The nanobody covers a mostly helical patch on a bacterial alpha/beta fold hydrolase. One helix presents a hydrophobic face of alanine, methionine and isoleucine, and the neighboring loops supply polar side chains. All structures here are predicted, and each outcome rests on a computed score for the interface, with no experiment to confirm it.

Target sequence: MPSVRVNNVDIAYDDRGSGDGPPLLLVHGFPLDKRMWEPQVQALTGEFRIITADLRGHGESQVTPGPYTMDLLADDLKGLMDALSLQSVVLGGFSMGGYAVFSFYRKYPERVHSLMLLDTRPQPDSDDAKKGREDMAQLAEREGAGPIAERLIPRLLAPDTVANRQDVVDKVRTMITQCPVEGIAGDLRGMALREDSSDLLSKIDVPTLIVVGDQDAITPPAESHMMASIINGATVVEVSGSGHLSNLENPDEFNHAIHDFLHPH

Starting nanobody, the initial lead: QVQLQESGGGLVQAGGSLRLSCAGSGRLSDYNVLAWFRQAPGKEREFVSSIKTSDDRTVYRDSVKGRFTIARDNAANAVYLQMNSLKPEDTAVYYCAAYRLSLGEFYWGQGTQVTVSS

The predicted pose of the binder on its target:
Amino acid sequence: MPSVRVNNVDIAYDDRGSGDGPPLLLVHGFPLDKRMWEPQVQALTGEFRIITADLRGHGESQVTPGPYTMDLLADDLKGLMDALSLQSVVLGGFSMGGYAVFSFYRKYPERVHSLMLLDTRPQPDSDDAKKGREDMAQLAEREGAGPIAERLIPRLLAPDTVANRQDVVDKVRTMITQCPVEGIAGDLRGMALREDSSDLLSKIDVPTLIVVGDQDAITPPAESHMMASIINGATVVEVSGSGHLSNLENPDEFNHAIHDFLHPH
Amino acid sequence: QVQLQESGGGLVQAGGSLRLSCAGSGRLSDYNVLAWFRQAPGKEREFVSSIKTSDDRTVYRDSVKGRFTIARDNAANAVYLQMNSLKPEDTAVYYCAAYRLSLGEFYWGQGTQVTVSS
Repeated sequence: MPSVRVNNVDIAYDDRGSGDGPPLLLVHGFPLDKRMWEPQVQALTGEFRIITADLRGHGESQVTPGPYTMDLLADDLKGLMDALSLQSVVLGGFSMGGYAVFSFYRKYPERVHSLMLLDTRPQPDSDDAKKGREDMAQLAEREGAGPIAERLIPRLLAPDTVANRQDVVDKVRTMITQCPVEGIAGDLRGMALREDSSDLLSKIDVPTLIVVGDQDAITPPAESHMMASIINGATVVEVSGSGHLSNLENPDEFNHAIHDFLHPH
Repeated sequence: QVQLQESGGGLVQAGGSLRLSCAGSGRLSDYNVLAWFRQAPGKEREFVSSIKTSDDRTVYRDSVKGRFTIARDNAANAVYLQMNSLKPEDTAVYYCAAYRLSLGEFYWGQGTQVTVSS
């Protein structure tokens, strides 16, 4: 599997498909990896070039000591783009990947052709949420990724998915349980440090797609509608029957939203 | 924190019109987004429309676009939802909401019932 050394870390990536427009760079959420994008890659690489990467501490990428701040993750992504000679991309960020994408846009707006904000939000953690991050990081350090998976799955997925879509549940569990503990803790502590990106919303001047599962309990649809109200020209799509991992829970509607965004009319 | 009070709900025949009003205890212009949401029995609360207070840009749910109009009146310290060509599927409790970016959350009204008979 291809990897490249950028920003003092070895990053594993896939570079699939082809197309005439700017390539897509899809950034996974916590604590997953590039495998979460399989339904999107399968559906879209016939028309688009798609780069997916394992963030540091995830999947096949190198593990480093944390915290993984959103600025650090943004610099890893910029380094990956430089190594692949990508001047600008359609930049998609899912959940934590969205937090990193906000940092990326603030630092490198000229490298972004258009944005996709996927099951995410611009606000930082509250004090209570920061405490929860540290508690979960310590749980992972004591007991491994298994208890993390069992806590996250009911919050990540719609109730119907948890009850009736064992294939999706198993994929999510596998990605979480295979994530290195240092990566899990690095993410959690990095997210707790993130700055408020809300002031950035009015400054975004590229085409923007916002996607959210209609049953997302982590980043509820009202958050995505707020972003669409502020970001000029943004389009919001709610994905039916889906919790936080809308790209896995209803890939047909999720993929359709991306396809329509990239082929406007 | 603002307190929001909706009014103007009621029973109306399909094809009819209603105008909802929302009054705030504090200045609504201090909020970045003012919005209407609705909730039918047994369903999740859903977005209807929003207005960005800095430039009055509006957003509408697709199913209401062309039929509903959101507007605000700074002098009256109110936001309105004009609902035309009402359909039975518009039946819901309608909530006014205000969002301030610095606080990172919506403030919700108590809701007003709209019932559209066929």

Numbering runs sequentially along each chain, without an antibody scheme. At the start, the binder's Val33, Phe37, Phe47, Tyr99, Leu101 and Phe106 lie against the target's helical stretch from Ala222 to Ile230. Binder residues Ser50, Lys52 and Arg57 hydrogen-bond around the end of that helix, while CDR3 reaches the target's Gln123 and Ser198.

## Variant 1: V33N

The binder's Val33, in CDR1, rests against the target's Ser229 and Ile230. With asparagine there, the design is far inferior by the score. No reliable pose emerges, so new contacts cannot be described. A polar amide is probably a poor substitute for a small hydrocarbon side chain beside isoleucine.

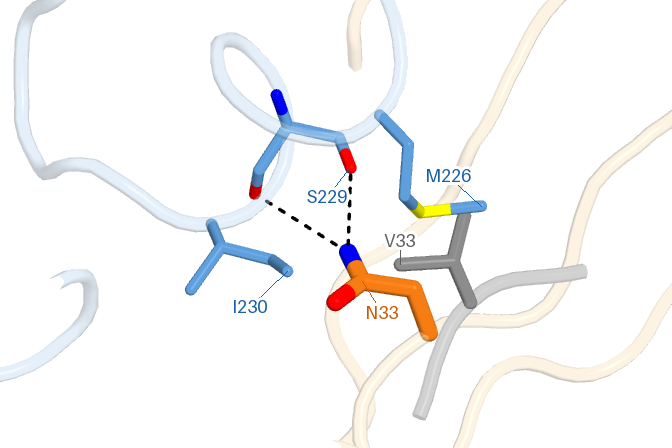
V33N near the target's Met226, Ser229 and Ile230, with the old side chain in gray, the new one in orange and target residues in blue. Throughout, dashed lines are the polar contacts of just the one model drawn; some don't hold up in repeat predictions, and the text doesn't count them.

## Variant 2: K52R

Lys52 in CDR2 hydrogen-bonds to the target's Asn232 and the backbone of Ile230, and also leans on Ile230. Arginine proves superior by the score, and this variant becomes the current lead. Both hydrogen bonds persist, though the packing contact goes. The guanidinium group may offer better geometry to the same partners.

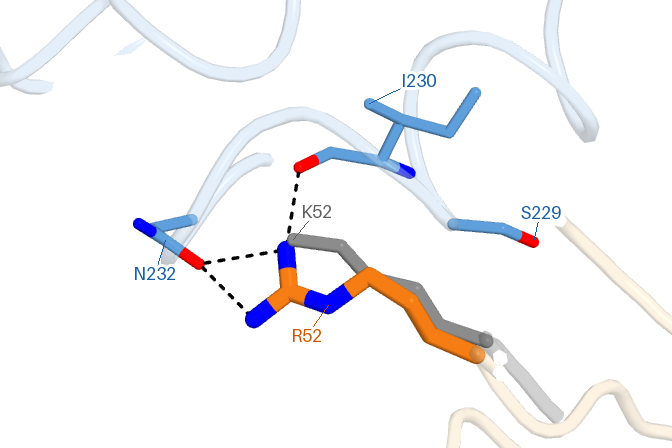
K52R beside the target's Ser229, Ile230 and Asn232.

## Variant 3: Y99Q

Tyr99 in CDR3 has two jobs, bonding to the target's Gln123 and lying against Met226. The score rates glutamine inferior. Gln99 still meets Met226, as the binder's Val33 and Ala35 now do, but the bond to Gln123 disappears. Glutamine can form hydrogen bonds, yet seems to lack the reach for this one.

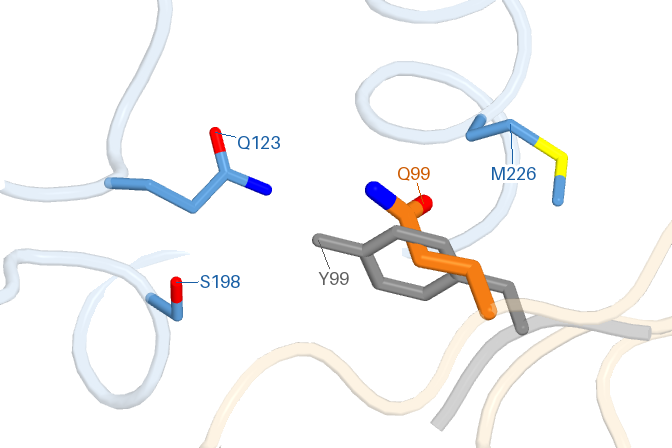
Y99Q with the target's Gln123, Ser198 and Met226.

## Variant 4: D30N/Y31F

Neither Asp30 nor Tyr31, both in CDR1, touches the target consistently. The pair of replacements is far superior by the score and is carried forward into the current lead.

The new residues make no steady contact either, but the binder's Val33, Phe37 and Phe47 all gain contact with the target's Met226. Removing a charge and a hydroxyl may let the nanobody settle more snugly around that methionine. Neither replacement can be credited alone.

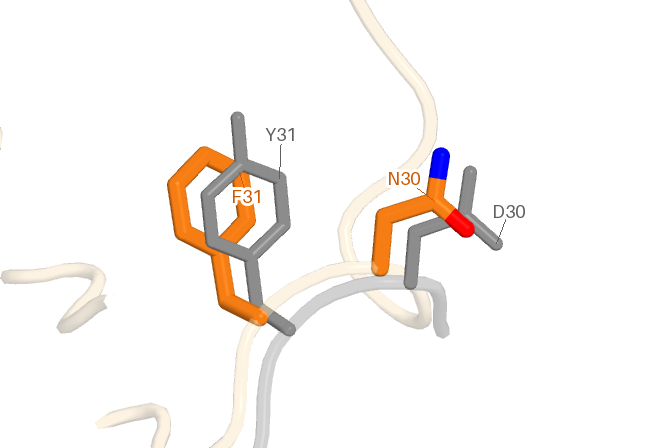
D30N/Y31F, with no target residue close enough to draw.

## Variant 5: N30D/R100S

This variant restores aspartate at binder position 30 and swaps CDR3's Arg100 for serine. Neither outgoing residue has a steady target contact. By the score, the result is far inferior to the current lead.

Both positions remain out of contact. The binder's Trp108 picks up the target's Ala222, while Val33, Phe37 and Phe47 lose Met226. An indirect effect on loop shape is plausible, though either replacement could be responsible.

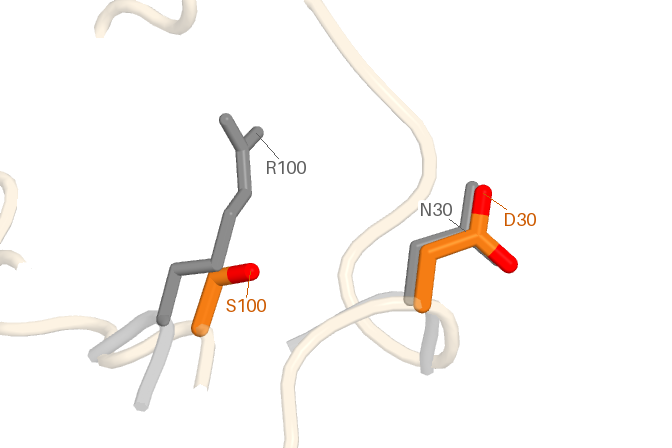
N30D/R100S, with no target residue near enough to show.

## Variant 6: G104D

In the current lead, CDR3's Gly104 only brushes the target's Arg121 and Gln123. Aspartate comes out inferior by the score. It forms no salt bridge with Arg121, nor any other steady contact. The binder's Ala35 and Trp108 gain packing, but Phe47 loses the target's Met226, and Leu101 loses a backbone hydrogen bond to Ser198. The loop may need glycine's conformational freedom here.

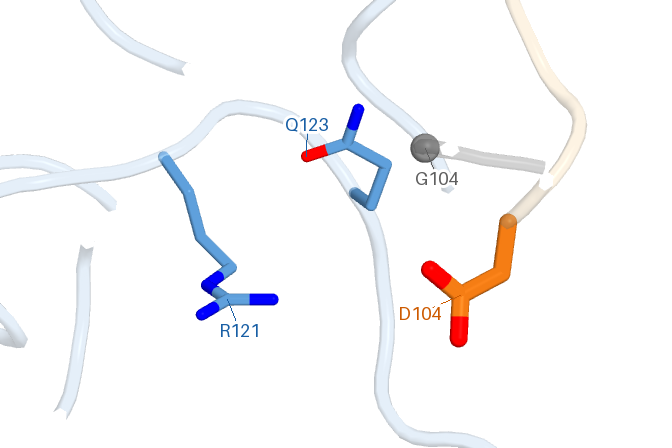
G104D near the target's Arg121 and Gln123.

## Variant 7: S102R

Ser102 in CDR3 sits at the fringe, grazing the target's Gln123, Asp196 and Ser198. The arginine variant is superior by the score and takes over as the current lead.

The contacts do not explain this. Arg102 only skims Asp196 and Ser198, and the binder's Leu101 loses its backbone bond to Ser198. Attraction to the nearby acidic side chain is possible, but no salt bridge appears.

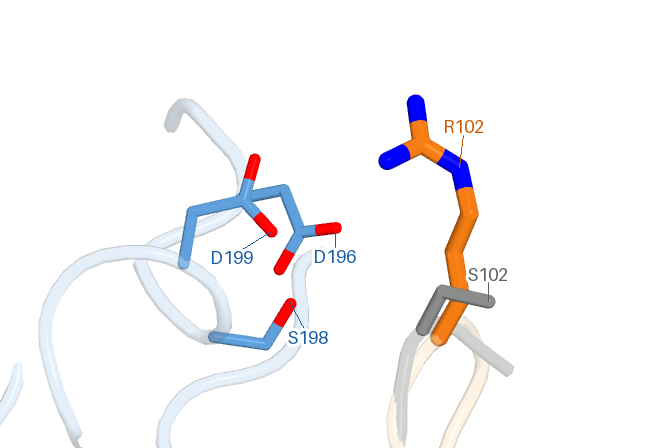
S102R alongside the target's Asp196, Ser198 and Asp199.

## Variant 8: R52N

The binder's Arg52 bonds to the target's Asn232 and the Ile230 backbone. Shortening it to asparagine leaves the score about level, so arginine stays. Asn52 bonds to the backbone of the target's Ser229 instead, while the binder's Arg57 gains bonds to the Ser229 and Ile230 backbone. CDR2 appears able to share this work among its hydrogen-bond donors.

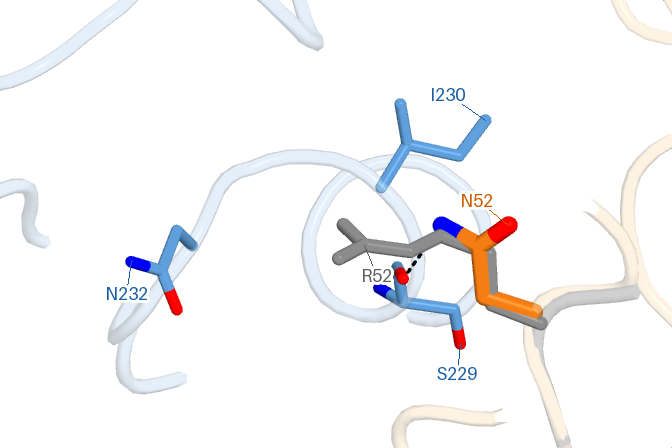
R52N with the target's Ser229, Ile230 and Asn232.

## Variant 9: R102H

Arg102 of the binder makes only glancing contact with the target's Asp196 and Ser198. Histidine is comparable by the score, and the current lead is unchanged. His102 does form a hydrogen bond to Asp196. At such a peripheral site, the bond may do little more than replace one to water.

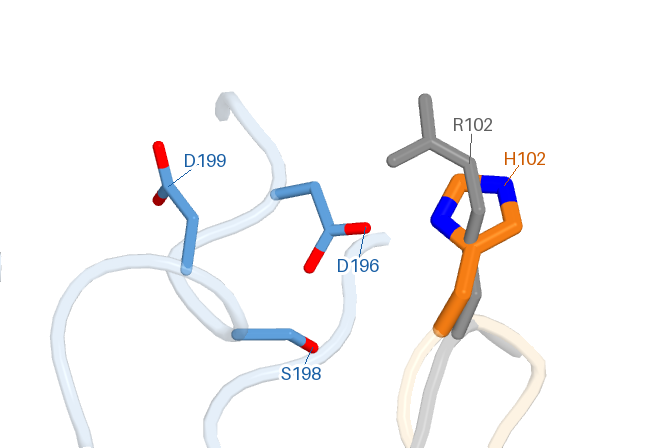
R102H near the target's Asp196, Ser198 and Asp199.

## Variant 10: R52W/L103M

Here the binder gives up Arg52, bonded to the target's Ile230 backbone and Asn232, and CDR3's Leu103, which just reaches Arg121 and Gln123. The combination scores as far inferior.

Trp52 lies against Ile230 without either hydrogen bond, and Met103 has no steady contact. The binder's Arg57 gains backbone bonds to Ser229 and Ile230, but Phe37 and Phe47 lose Met226, and Leu101 loses its backbone bond to Gln123. The bulky indole may displace the binder, although a contribution from methionine cannot be excluded.

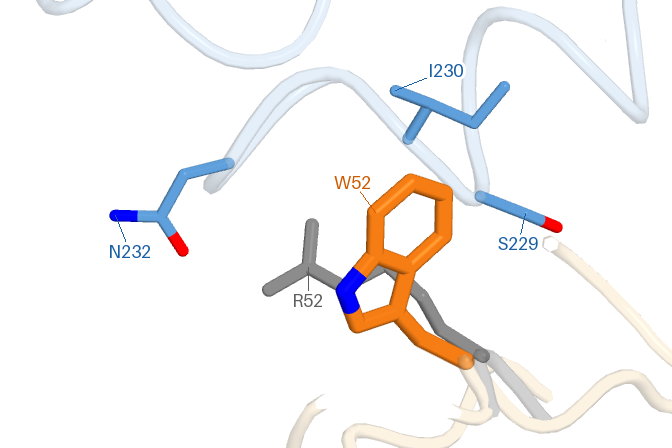
R52W beside the target's Ser229, Ile230 and Asn232.

## Variant 11: L101T

Leu101 in CDR3 nestles against the target's Ser198, Leu201 and Ile230, and its backbone bonds to Gln123. Threonine makes the design far inferior by the score.

Thr101 keeps Ser198 and Ile230 but misses Leu201, and its backbone bond moves to Ser198. The binder's Phe47 loses Met226, and new contacts from Ala35, Arg57 and Tyr99 do not compensate. The shorter, more polar side chain probably underfills this hydrophobic spot.

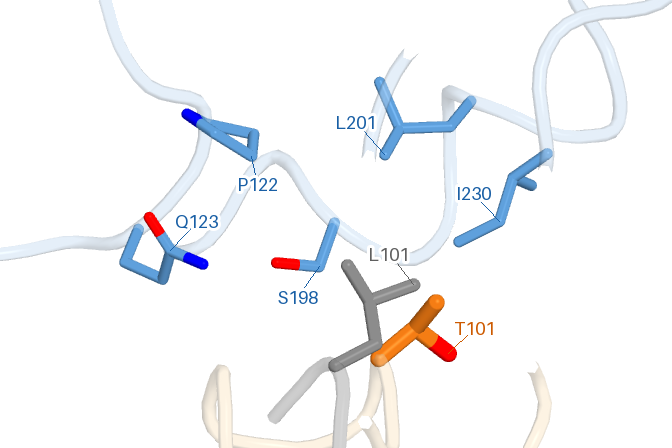
L101T among the target's Pro122, Gln123, Ser198, Leu201 and Ile230.

## Variant 12: V33I/F106S

The binder's Val33 now touches the target's Met226, Ser229 and Ile230, while Phe106 in CDR3 covers Ala222, Glu223 and Met226. Replacing both gives a variant far inferior by the score, with no dependable pose. Serine removes a large hydrophobic surface and isoleucine could crowd the helix, but their effects cannot be separated.

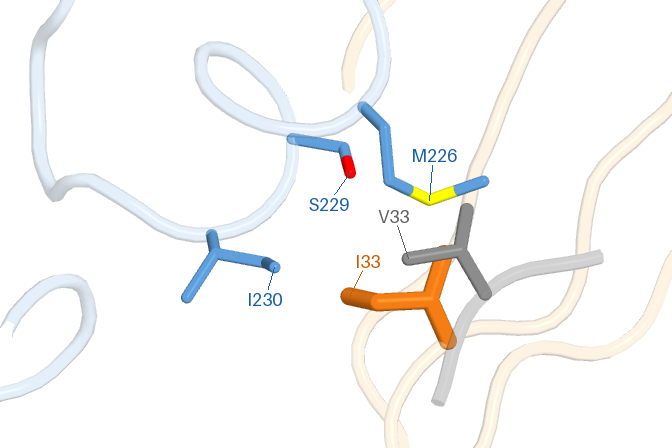
V33I near the target's Met226, Ser229 and Ile230.

## Variant 13: L103Q

The binder's Leu103 has only marginal contact with the target's Arg121 and Gln123. The score hardly moves with glutamine, and leucine is retained. Gln103 merely brushes Gln123, which suggests an exposed position that accepts either polar or nonpolar chemistry.

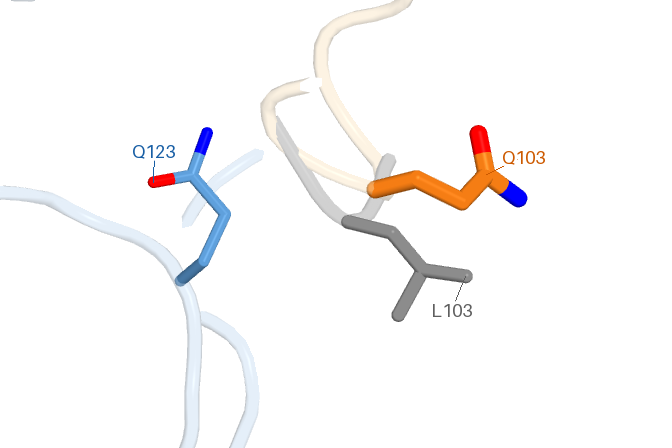
L103Q next to the target's Gln123.

## Variant 14: N32D/R52K

Asn32 in CDR1 has no steady target contact, while the binder's Arg52 bonds to the target's Asn232 and Ile230 backbone. This variant is on a par with the current lead by the score and is not kept.

Asp32 stays out of contact. Lys52 holds the backbone bond and leans on Ile230, but misses Asn232. Arginine's earlier advantage over lysine may depend on the surrounding sequence, or Asp32 may offset its loss.

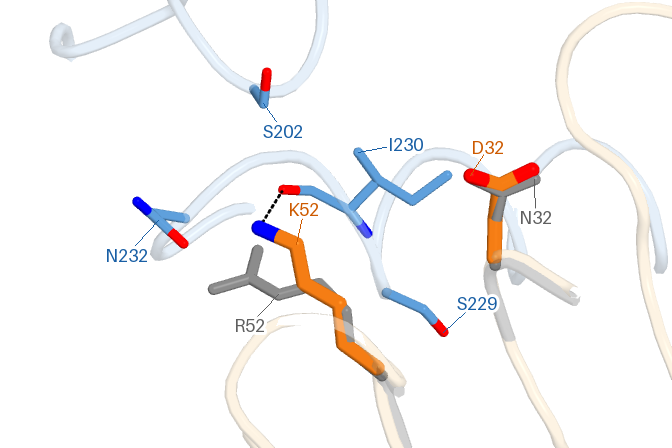
N32D/R52K with the target's Ser202, Ser229, Ile230 and Asn232.

## Variant 15: F106Y

The ring of the binder's Phe106 lies over the target's Ala222, Glu223 and Met226. Adding a hydroxyl yields a far inferior score.

Tyr106 bonds to the Ala222 backbone and still meets Ala222 and Met226. However, it loses Glu223, and the binder's Val33, Phe37 and Phe47 all lose Met226. Accommodating the hydroxyl seems to shift the binder, costing more in packing than the bond returns.

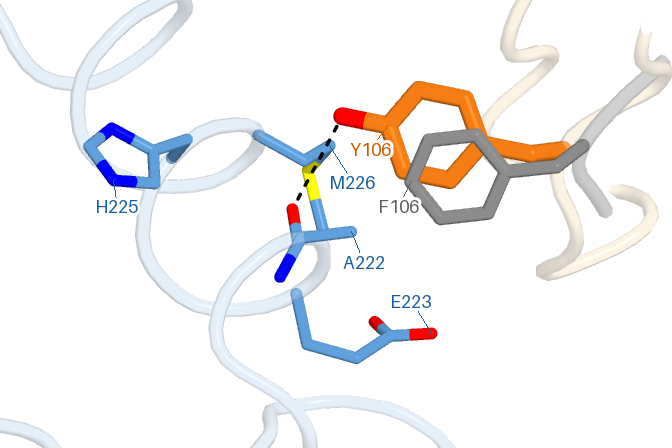
F106Y against the target's Ala222, Glu223, His225 and Met226.

## Variant 16: R102G

The binder's Arg102, in light contact with the target's Asp196 and Ser198, becomes glycine. The score puts this variant far below the current lead.

Gly102 only grazes Asp196. The binder's Arg57 gains bonds to the Ala228 and Ser229 backbone, but Val33, Phe37 and Phe47 come away from Met226. Since histidine serves as well as arginine, lost charge is unlikely to be the whole cause. Glycine may loosen CDR3 too much.

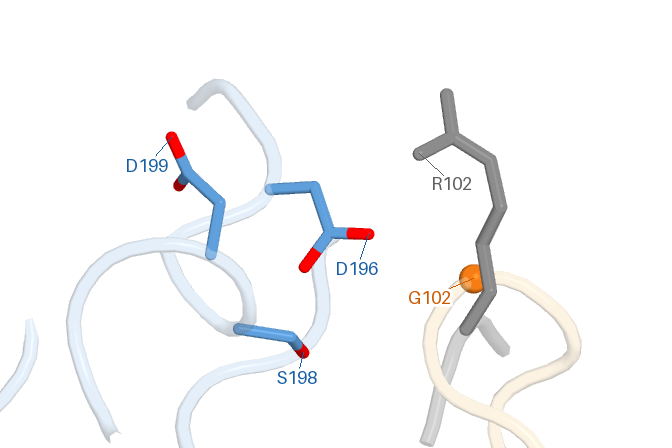
R102G near the target's Asp196, Ser198 and Asp199.

## Variant 17: Y99I

Isoleucine replaces the binder's Tyr99, which links the target's Gln123 and Met226. By the score, it is far inferior.

Ile99 touches Met226 but cannot bond to Gln123. The binder's Arg52 and Leu101 gain contacts, while Val33, Phe37 and Phe47 lose Met226. As with glutamine, keeping this position on the methionine is insufficient, so tyrosine's combination of ring and distant hydroxyl probably matters.

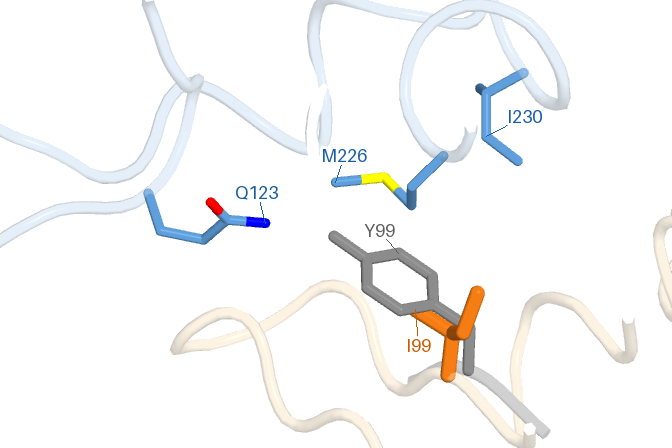
Y99I with the target's Gln123, Met226 and Ile230.

## The resulting design

The best design is variant 7, carrying D30N/Y31F/K52R/S102R. It is far superior to the start by the score, and its interface is predicted with confidence.

Final sequence: QVQLQESGGGLVQAGGSLRLSCAGSGRLSNFNVLAWFRQAPGKEREFVSSIRTSDDRTVYRDSVKGRFTIARDNAANAVYLQMNSLKPEDTAVYYCAAYRLRLGEFYWGQGTQVTVSS

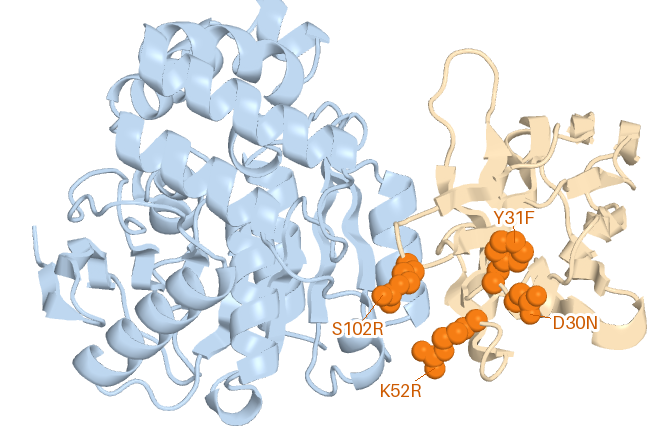
The final complex, with the target in pale blue, the binder in pale orange and the side chains that differ from the start as orange spheres.

The predictions favor a hydrophobic cluster around the target's Met226, formed by the binder's Val33, framework Phe37 and Phe47, Tyr99 and Phe106. Many inferior variants lose part of this cluster. Position 33 suits a small nonpolar side chain, and 106 a ring without a hydroxyl. Position 99 favors tyrosine, which also reaches the target's Gln123, and 101 favors leucine, long enough to span the target's Leu201 and Ile230.

Around the target's Ser229, Ile230 and Asn232, the modelled interface uses polar CDR2 residues: Ser50 and a donor at 52, where arginine and asparagine perform similarly. At the periphery, the predictions favor Asn30 with Phe31, arginine or histidine at 102, and glycine over aspartate at 104, while 103 accepts leucine or glutamine.

They argue against putting polar groups into the core, placing glycine at 102, or trading packing for an extra hydrogen bond. Even a residue that never touches the target deserves care, because replacing it can change the predicted fit around Met226.